Biochemist: The target is a DNA-binding MarR family transcriptional regulator from Actinomycetes: MDSELADLVHRVGRRLKHGYAAGFAPLGLSPGQARALGAIARAGEPLRMVQLADALRIAPRSVTSVIDSLEEAGFVRRDVDPANRRSTLVSLTREGQDAVTEVAEIRRDVATHTFGVLTEEQQGRLADLLRAVDAD

The starting binder is an antibody Fv, numbered sequentially along each chain: VH: QVQLVQSGAEVKKPGASVKVSCKASGYNILNPAIEWVRQAPRQGLEWMGEIRPRLLKIRLNQKFKDRVTMTRDTSTSTVYMELSSLRSEDTAVYYCARYSNKGYFDYWGQGTLVTVSS VL: DIVMTQTPLSLSVTPGQPASISCRSSQSLLDSIGYTRLYWYLHKPGQPPQLLIYEASNRYSGVPDRFSGSGSGTDFTLKISRVEAEDVGVYYCMQDPFDPTTFGGGTKVEIK

Predicted complex (target, then binder):
Amino acid sequence: MDSELADLVHRVGRRLKHGYAAGFAPLGLSPGQARALGAIARAGEPLRMVQLADALRIAPRSVTSVIDSLEEAGFVRRDVDPANRRSTLVSLTREGQDAVTEVAEIRRDVATHTFGVLTEEQQGRLADLLRAVDAD
Amino acid sequence: QVQLVQSGAEVKKPGASVKVSCKASGYNILNPAIEWVRQAPRQGLEWMGEIRPRLLKIRLNQKFKDRVTMTRDTSTSTVYMELSSLRSEDTAVYYCARYSNKGYFDYWGQGTLVTVSS
Amino acid sequence: DIVMTQTPLSLSVTPGQPASISCRSSQSLLDSIGYTRLYWYLHKPGQPPQLLIYEASNRYSGVPDRFSGSGSGTDFTLKISRVEAEDVGVYYCMQDPFDPTTFGGGTKVEIK
Repeated sequence: MDSELADLVHRVGRRLKHGYAAGFAPLGLSPGQARALGAIARAGEPLRMVQLADALRIAPRSVTSVIDSLEEAGFVRRDVDPANRRSTLVSLTREGQDAVTEVAEIRRDVATHTFGVLTEEQQGRLADLLRAVDAD
Repeated sequence: QVQLVQSGAEVKKPGASVKVSCKASGYNILNPAIEWVRQAPRQGLEWMGEIRPRLLKIRLNQKFKDRVTMTRDTSTSTVYMELSSLRSEDTAVYYCARYSNKGYFDYWGQGTLVTVSS
Repeated sequence: DIVMTQTPLSLSVTPGQPASISCRSSQSLLDSIGYTRLYWYLHKPGQPPQLLIYEASNRYSGVPDRFSGSGSGTDFTLKISRVEAEDVGVYYCMQDPFDPTTFGGGTKVEIK
């Protein structure tokens, strides 16, 4: 019973992850890179690398690789922090903001495809149950 | 090392179309955007639009919206701008330029003179 | 459309003397992140335009330090501390934060 539920949740999670990866590939984005763009967009101001690492809950060294890729794709820019020349600020370009919009659309499409076999009422009940488990 | 090379000068009659090419080398054409700017005789610079080759996203100056088409060919690292229904006031030098992450146009093509005369 | 107004329309300058070019935008060019999206280009005869100043005050790589940019909001200035013969051409300001991208009308600089 309990192991079957965990397996089902895991399989649905893998399905979502696969959908995101497939949807983001034409943009040249991994799911991790898409999450980083979203975090920068939500900040609404230039971020230090440490702030971004904290927001993504990953090691600072891992964030450097993600930002290198996003900068090459033209989605982010780097500037020297005027308050601390040893520190770097990251912000979105105009192209980065457009990419954030496209990522949001892709996430919506993947969710609709994955959960669309359920009615809205069933989706609401599922969300409530998952929130109860996640609130622990 | 970064270089944008445009197609040669063209002479056209009113009502015709012209297609200008911009071939990129020394960087990945899929990043970043390519801008199109023109200059008519004794006039200033005028932005026509941009193409983002990776996603094939296009932004056009509304002045040209119905007359301009932008395309790409990634196998040849080339973007194209086509202006239709040509008028004498479309006589100009047409430039392509690379858009940077900081909003400036850092590398420009050599320019393509398009002359529209009856 | 954002109107970019340059003054003067032309300058005739004695070699070695300073020059100053004004650019005014119809709206503030400060973007939502805090960058001032104002750019200066020089268009020399027979060449494509070349970038001089980005974000109002930063010199682009390779641009001589006799060129400086200043200003904020809607009022911007390009200064050449000592004009040289190679500085002849038409100077344009450009804005980026608003669609469509627009240029000023240009300022012709020539040596008298």

Where does it sit?

Structural biologist: It covers the target's Glu71 to Asp79 and Ser91 to Glu102, a heavily charged surface of helix, loop and strand, and also reaches Leu27 and Pro46. Nothing here comes from an assay; structures and binding effects alike are computed.

Biochemist: Would the heavy-chain N31H/K102D candidate bind less well than the starting design?

Structural biologist: Yes, far less well, with no reliable pose predicted. Originally, Asn31 hydrogen-bonds to the target's Glu72 backbone, while Lys102 lies against target Arg77 and pairs with Asp79. An aspartate could repel Asp79, but either substitution may be responsible.

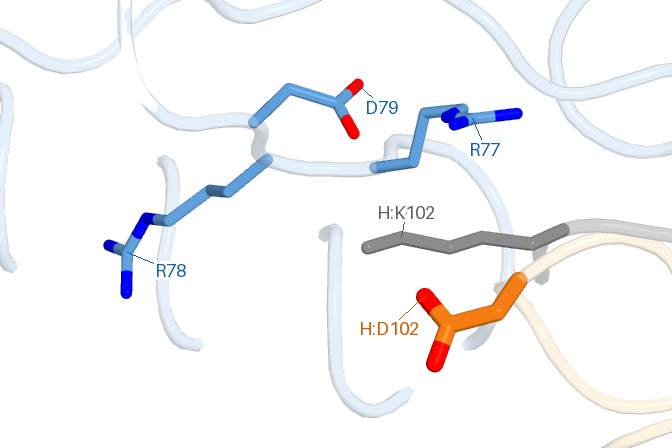
Heavy-chain K102D is overlaid on the earlier pose, with the old side chain gray, the new one orange, and target Arg77, Arg78 and Asp79 blue. In every panel, a dashed line is a polar contact in that particular model; only those that persist from model to model count as bonds in the text.

Biochemist: Which way does affinity move with heavy-chain N31I?

Structural biologist: Downward in the prediction, and the pose is uncertain. Isoleucine's side chain cannot hydrogen-bond to the target's Glu72 backbone, which may explain the loss.

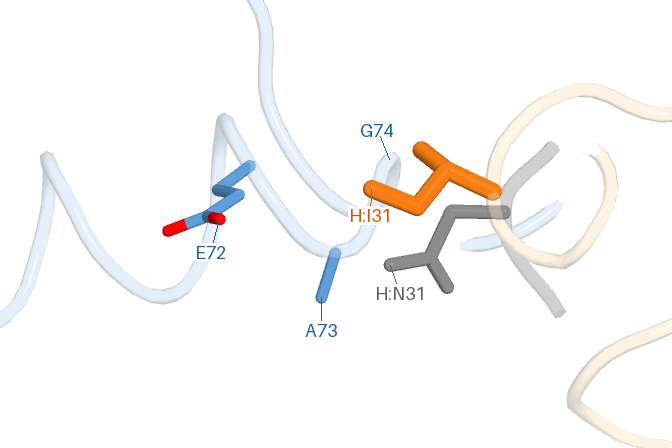
Heavy-chain N31I is shown beside target Glu72, Ala73 and Gly74.

Biochemist: Would heavy-chain R54M hurt the binder's grip?

Structural biologist: Yes, predicted binding weakens, and no dependable pose emerges. Arg54, in CDR-H2, only grazes target Pro26, Leu27 and Gly28, so its contacts don't explain this.

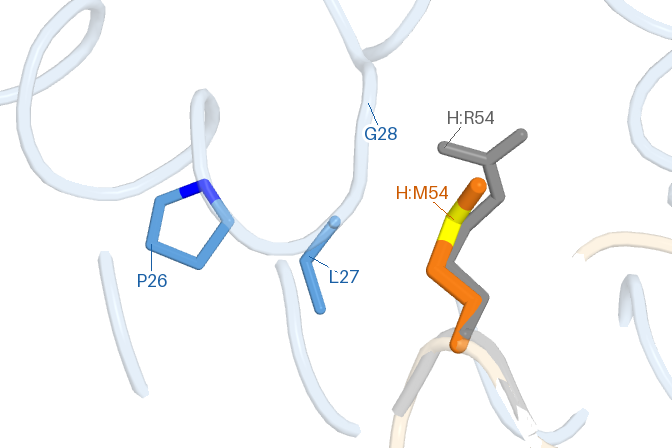
Heavy-chain R54M is overlaid on the earlier pose near target Pro26, Leu27 and Gly28.

Biochemist: Would heavy-chain Y99K bind less well than the starting design?

Structural biologist: No, it is predicted to bind better and becomes the baseline. In CDR-H3, Tyr99 rests against target Arg94 and Glu95, whereas lysine just brushes Glu95, whose negative charge may suit it. Target Arg94 also changes partners, giving up salt bridges to heavy-chain Glu50 and light-chain Asp96 for one to light-chain Asp99 and a hydrogen bond to the light-chain Pro97 backbone.

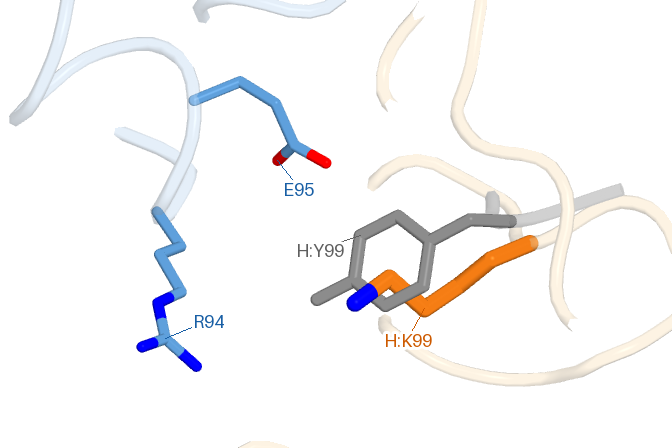
Heavy-chain Y99K is shown with target Arg94 and Glu95.

Biochemist: Where does affinity go with heavy-chain K102G?

Structural biologist: Sharply downward in the model, with no trustworthy pose. Lys102 lies along target Arg77, hydrogen-bonds to the Arg78 backbone and pairs with Asp79. Glycine leaves no side chain there and may also loosen CDR-H3.

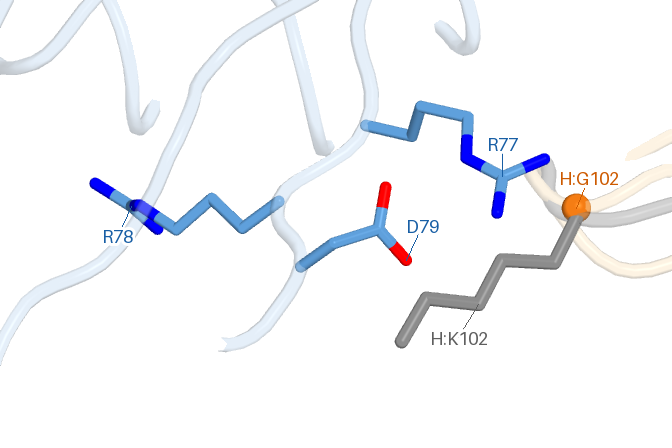
Heavy-chain K102G appears beside target Arg77, Arg78 and Asp79.

Biochemist: Would light-chain E55R/D99R weaken the hold?

Structural biologist: Yes, predicted binding falls steeply, and the pose is unresolved. Glu55 and Asp99 form salt bridges with target Arg77 and Arg94, respectively. Reversing both charges probably turns attraction into repulsion, though their separate costs are unknown.

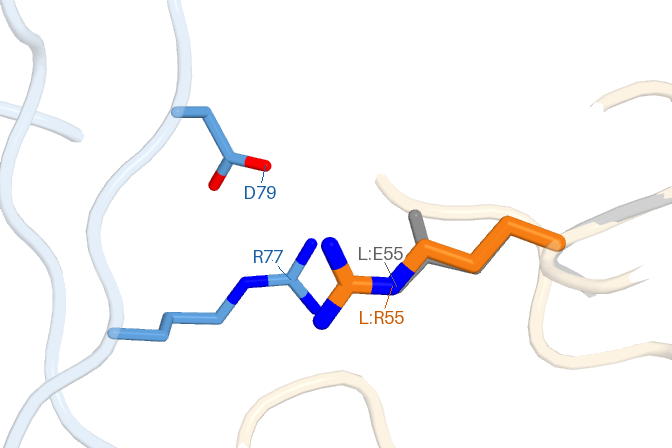
Light-chain E55R is overlaid on the earlier pose near target Arg77 and Asp79.

Biochemist: Would heavy-chain N101L with light-chain I33L bind less well than the baseline?

Structural biologist: Yes, much less well in the model, which finds no convincing pose. Asn101 hydrogen-bonds to the backbone of target Glu71 and Val76, as leucine's side chain cannot. Ile33 only skims the target, so I suspect N101L, although this pair doesn't isolate it.

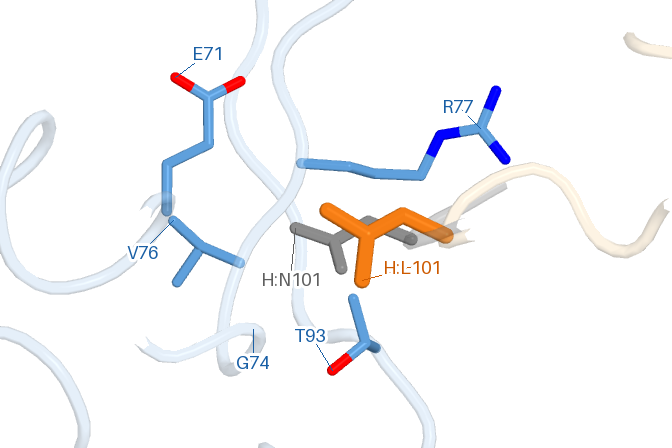
Heavy-chain N101L is shown among target Glu71, Gly74, Val76, Arg77 and Thr93.

Biochemist: Which direction does affinity take with light-chain Y35H?

Structural biologist: Upward, by prediction, making this the baseline. Like tyrosine, histidine in this CDR-L1 position rests against target Arg77 and hydrogen-bonds to Asp79, but it no longer packs against that aspartate. The smaller polar ring may fit more comfortably.

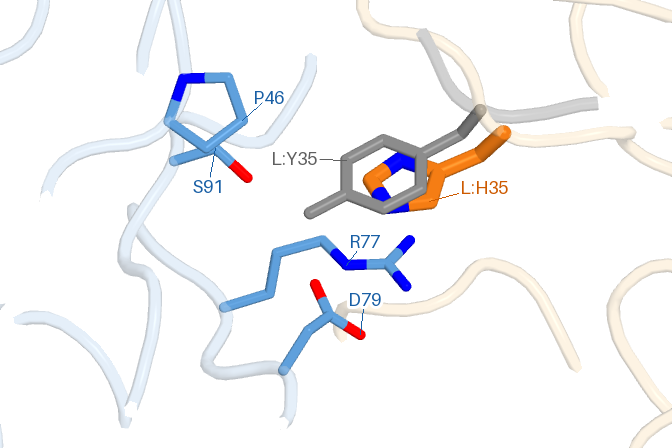
Light-chain Y35H appears with target Pro46, Arg77, Asp79 and Ser91.

Biochemist: Would heavy-chain E50R hurt the grip?

Structural biologist: No, binding is expected to hold steady, so Glu50 stays. Glutamate sits near target Glu95 and arginine near target Arg94, perhaps exchanging one repulsion for another.

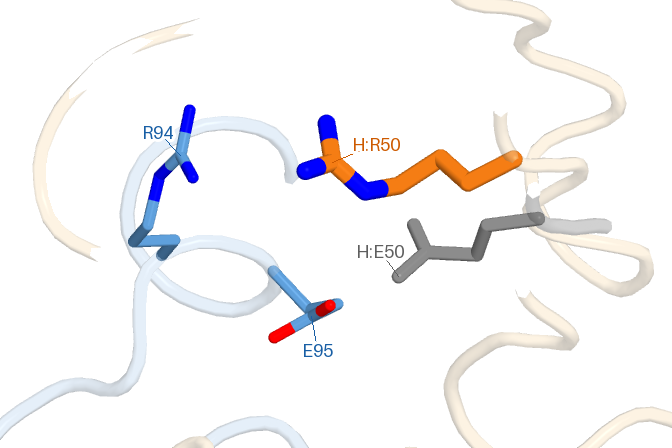
Heavy-chain E50R is shown near target Arg94 and Glu95.

Biochemist: Would heavy-chain N101D bind less well than the baseline?

Structural biologist: Yes, predicted binding is far weaker, without a settled pose. Asn101 nestles against target Gly74 and Thr93 while bonding to the Glu71 and Val76 backbone. Aspartate has nearly the same shape but is charged and lacks the amide's hydrogen-bond donor, suggesting that this spot needs a neutral donor.

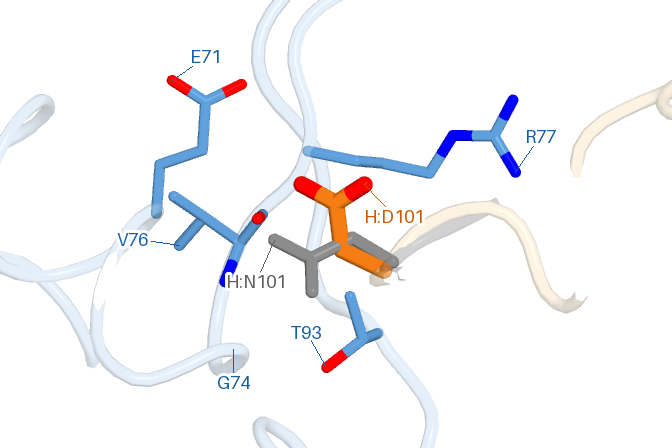
Heavy-chain N101D appears among target Glu71, Gly74, Val76, Arg77 and Thr93.

Biochemist: How does affinity move with heavy-chain N31I/E50N?

Structural biologist: Downward, as modelled. Ile31 still touches target Glu72 and Ala73 but loses the backbone hydrogen bond. Asn50 removes a negative charge near target Glu95 and makes no lasting contact. The decline agrees with N31I alone, though E50N's share is unknown.

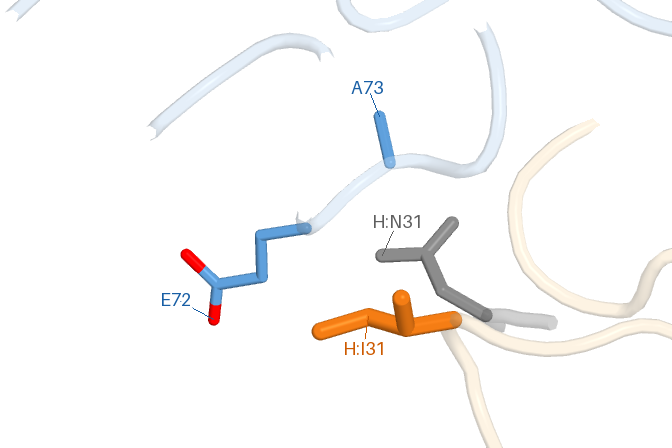
Heavy-chain N31I is shown against target Glu72 and Ala73.

Biochemist: Would heavy-chain P32R loosen the binder's hold?

Structural biologist: No, predicted binding improves greatly, and this becomes the baseline. Pro32, in CDR-H1, has no consistent target contact, whereas arginine reaches the target's Glu72 backbone. That added hydrogen bond plausibly helps anchor the loop. Heavy-chain Arg54 also settles against target Leu27.

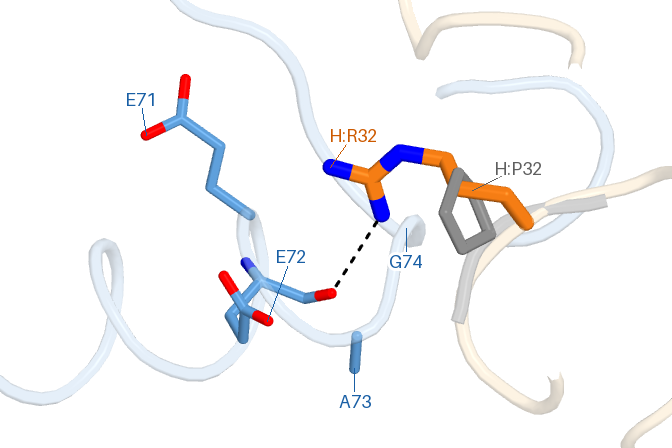
Heavy-chain P32R appears beside target Glu71, Glu72, Ala73 and Gly74.

Biochemist: Would heavy-chain R59W with light-chain D99N bind less well?

Structural biologist: No, about as well in the prediction, and neither is kept. Trp59 gives up arginine's contact with target Arg94, along with their like-charge proximity, while Asn99 hydrogen-bonds to that same residue. Heavy-chain Lys99 gains a salt bridge to target Glu95, and light-chain Ile33 leaves target Pro46. Gains and losses may cancel.

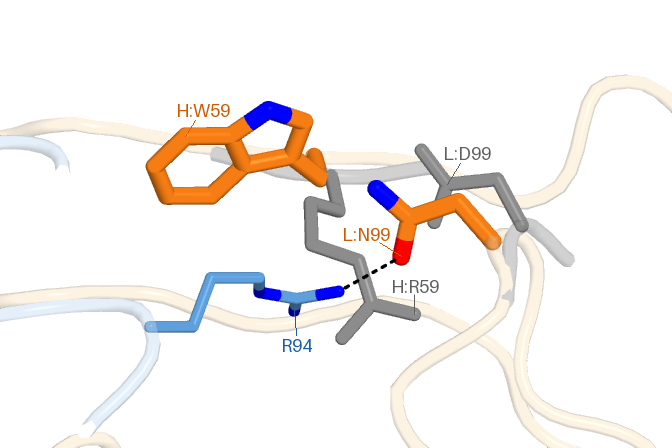
Heavy-chain R59W and light-chain D99N are shown with target Arg94.

Biochemist: Which way does heavy-chain K102F send affinity?

Structural biologist: Nowhere; computed affinity stays about level, so Lys102 remains. Phenylalanine still lies against target Arg77 but loses the bonds to Arg78 and Asp79, and light-chain His35 loses its Asp79 hydrogen bond too. Given glycine's result, bulk against Arg77 seems more important than positive charge.

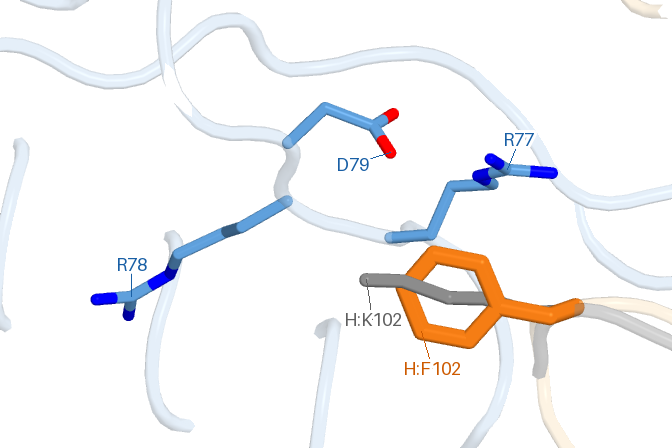
Heavy-chain K102F appears with target Arg77, Arg78 and Asp79.

Biochemist: Would heavy-chain R52F with light-chain F98T hurt the grip?

Structural biologist: No, the pair improves predicted binding and joins the baseline. Arg52 forms a salt bridge with target Asp98 but presses against positively charged Arg94. Phenylalanine keeps the contact with target Glu95 and adds Phe75, possibly replacing repulsion with aromatic packing. Light-chain Thr98 grazes target Arg94, where Phe98 has no stable contact. Meanwhile, heavy-chain Leu55 and Lys57 settle against target Asp98, and Lys57 loses its salt bridge to target Glu102. Neither substitution can be credited alone.

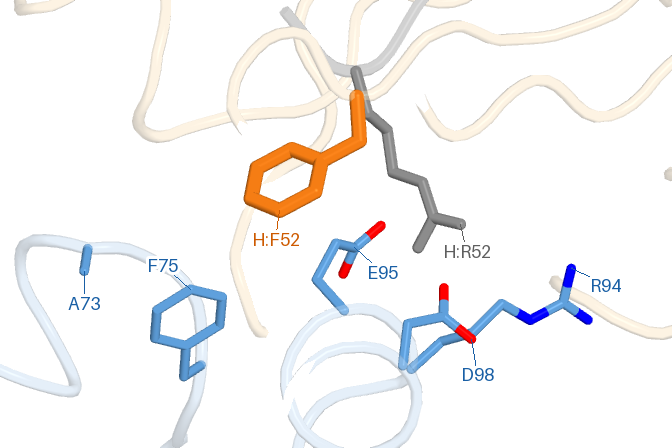
Heavy-chain R52F is shown among target Ala73, Phe75, Arg94, Glu95 and Asp98.

Biochemist: Would heavy-chain K57N/R59G bind less well than the baseline?

Structural biologist: Yes, far less well by prediction, with no credible pose. Lys57 touches target Asp98, while Arg59 forms a salt bridge with it and leans on target Arg94. Removing both long, positive side chains probably leaves that helix poorly held.

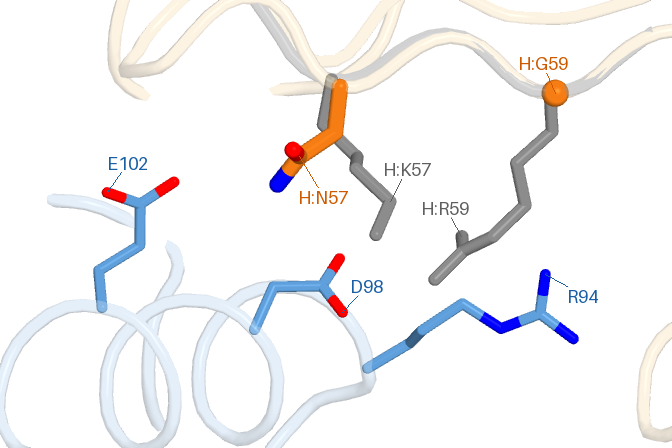
Heavy-chain K57N/R59G is overlaid on the earlier pose near target Arg94, Asp98 and Glu102.

Biochemist: Where does affinity move with light-chain P97W?

Structural biologist: It stays about the same in the model, so Pro97 is retained. Both residues hydrogen-bond to target Arg94 through their own backbone, which may make the side chain less important.

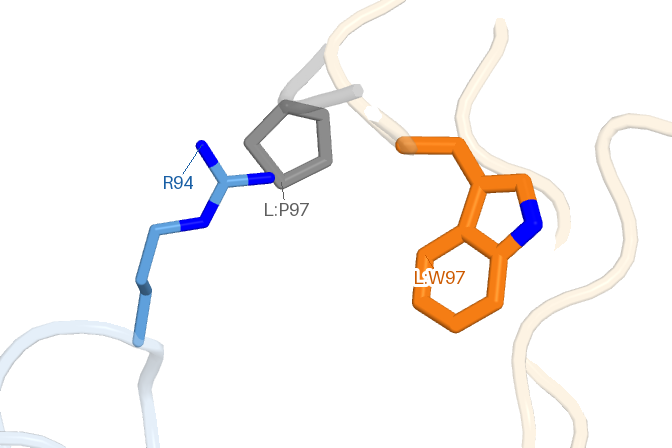
Light-chain P97W appears beside target Arg94.

Biochemist: Which candidate ranks best overall?

Structural biologist: The one with heavy-chain P32R/R52F/Y99K and light-chain Y35H/F98T. It has a confidently modelled interface and is predicted to bind far better than the start: VH: QVQLVQSGAEVKKPGASVKVSCKASGYNILNRAIEWVRQAPRQGLEWMGEIFPRLLKIRLNQKFKDRVTMTRDTSTSTVYMELSSLRSEDTAVYYCARKSNKGYFDYWGQGTLVTVSS VL: DIVMTQTPLSLSVTPGQPASISCRSSQSLLDSIGHTRLYWYLHKPGQPPQLLIYEASNRYSGVPDRFSGSGSGTDFTLKISRVEAEDVGVYYCMQDPTDPTTFGGGTKVEIK

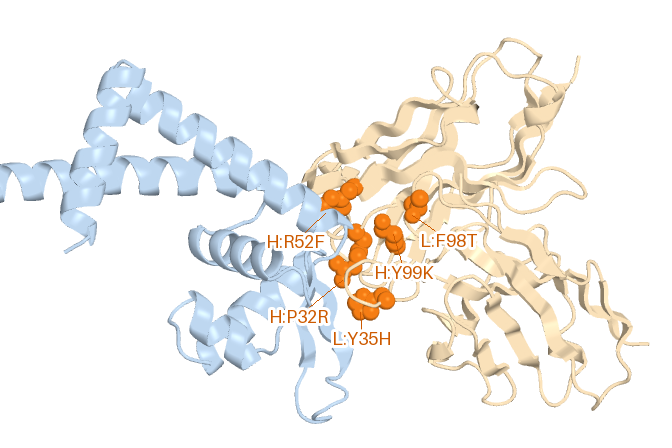
The final complex shows the target in pale blue and the binder in pale orange, with side chains that differ from the start as orange spheres.

Biochemist: What does this target want from a binder?

Structural biologist: The predictions favor hydrogen-bond donors facing its backbone at Glu71, Glu72 and Val76, supplied by heavy-chain Asn31, Arg32 and Asn101. Around target Arg77, they favor a substantial side chain at heavy-chain 102, either lysine or phenylalanine, with light-chain His35 and probably Glu55.

Along the target helix bearing Arg94, Glu95 and Asp98, they favor heavy-chain Lys99 and, on evidence from paired substitutions, heavy-chain Phe52 with light-chain Thr98, keeping heavy-chain Lys57 and Arg59 alongside. Heavy-chain Arg54 is preferred to methionine, while heavy-chain 50 and light-chain 97 look more tolerant.

They argue against hydrophobic replacements for the two asparagines, aspartate at heavy-chain 101, glycine at heavy-chain 102, and turning both light-chain acids that face the target's arginines positive.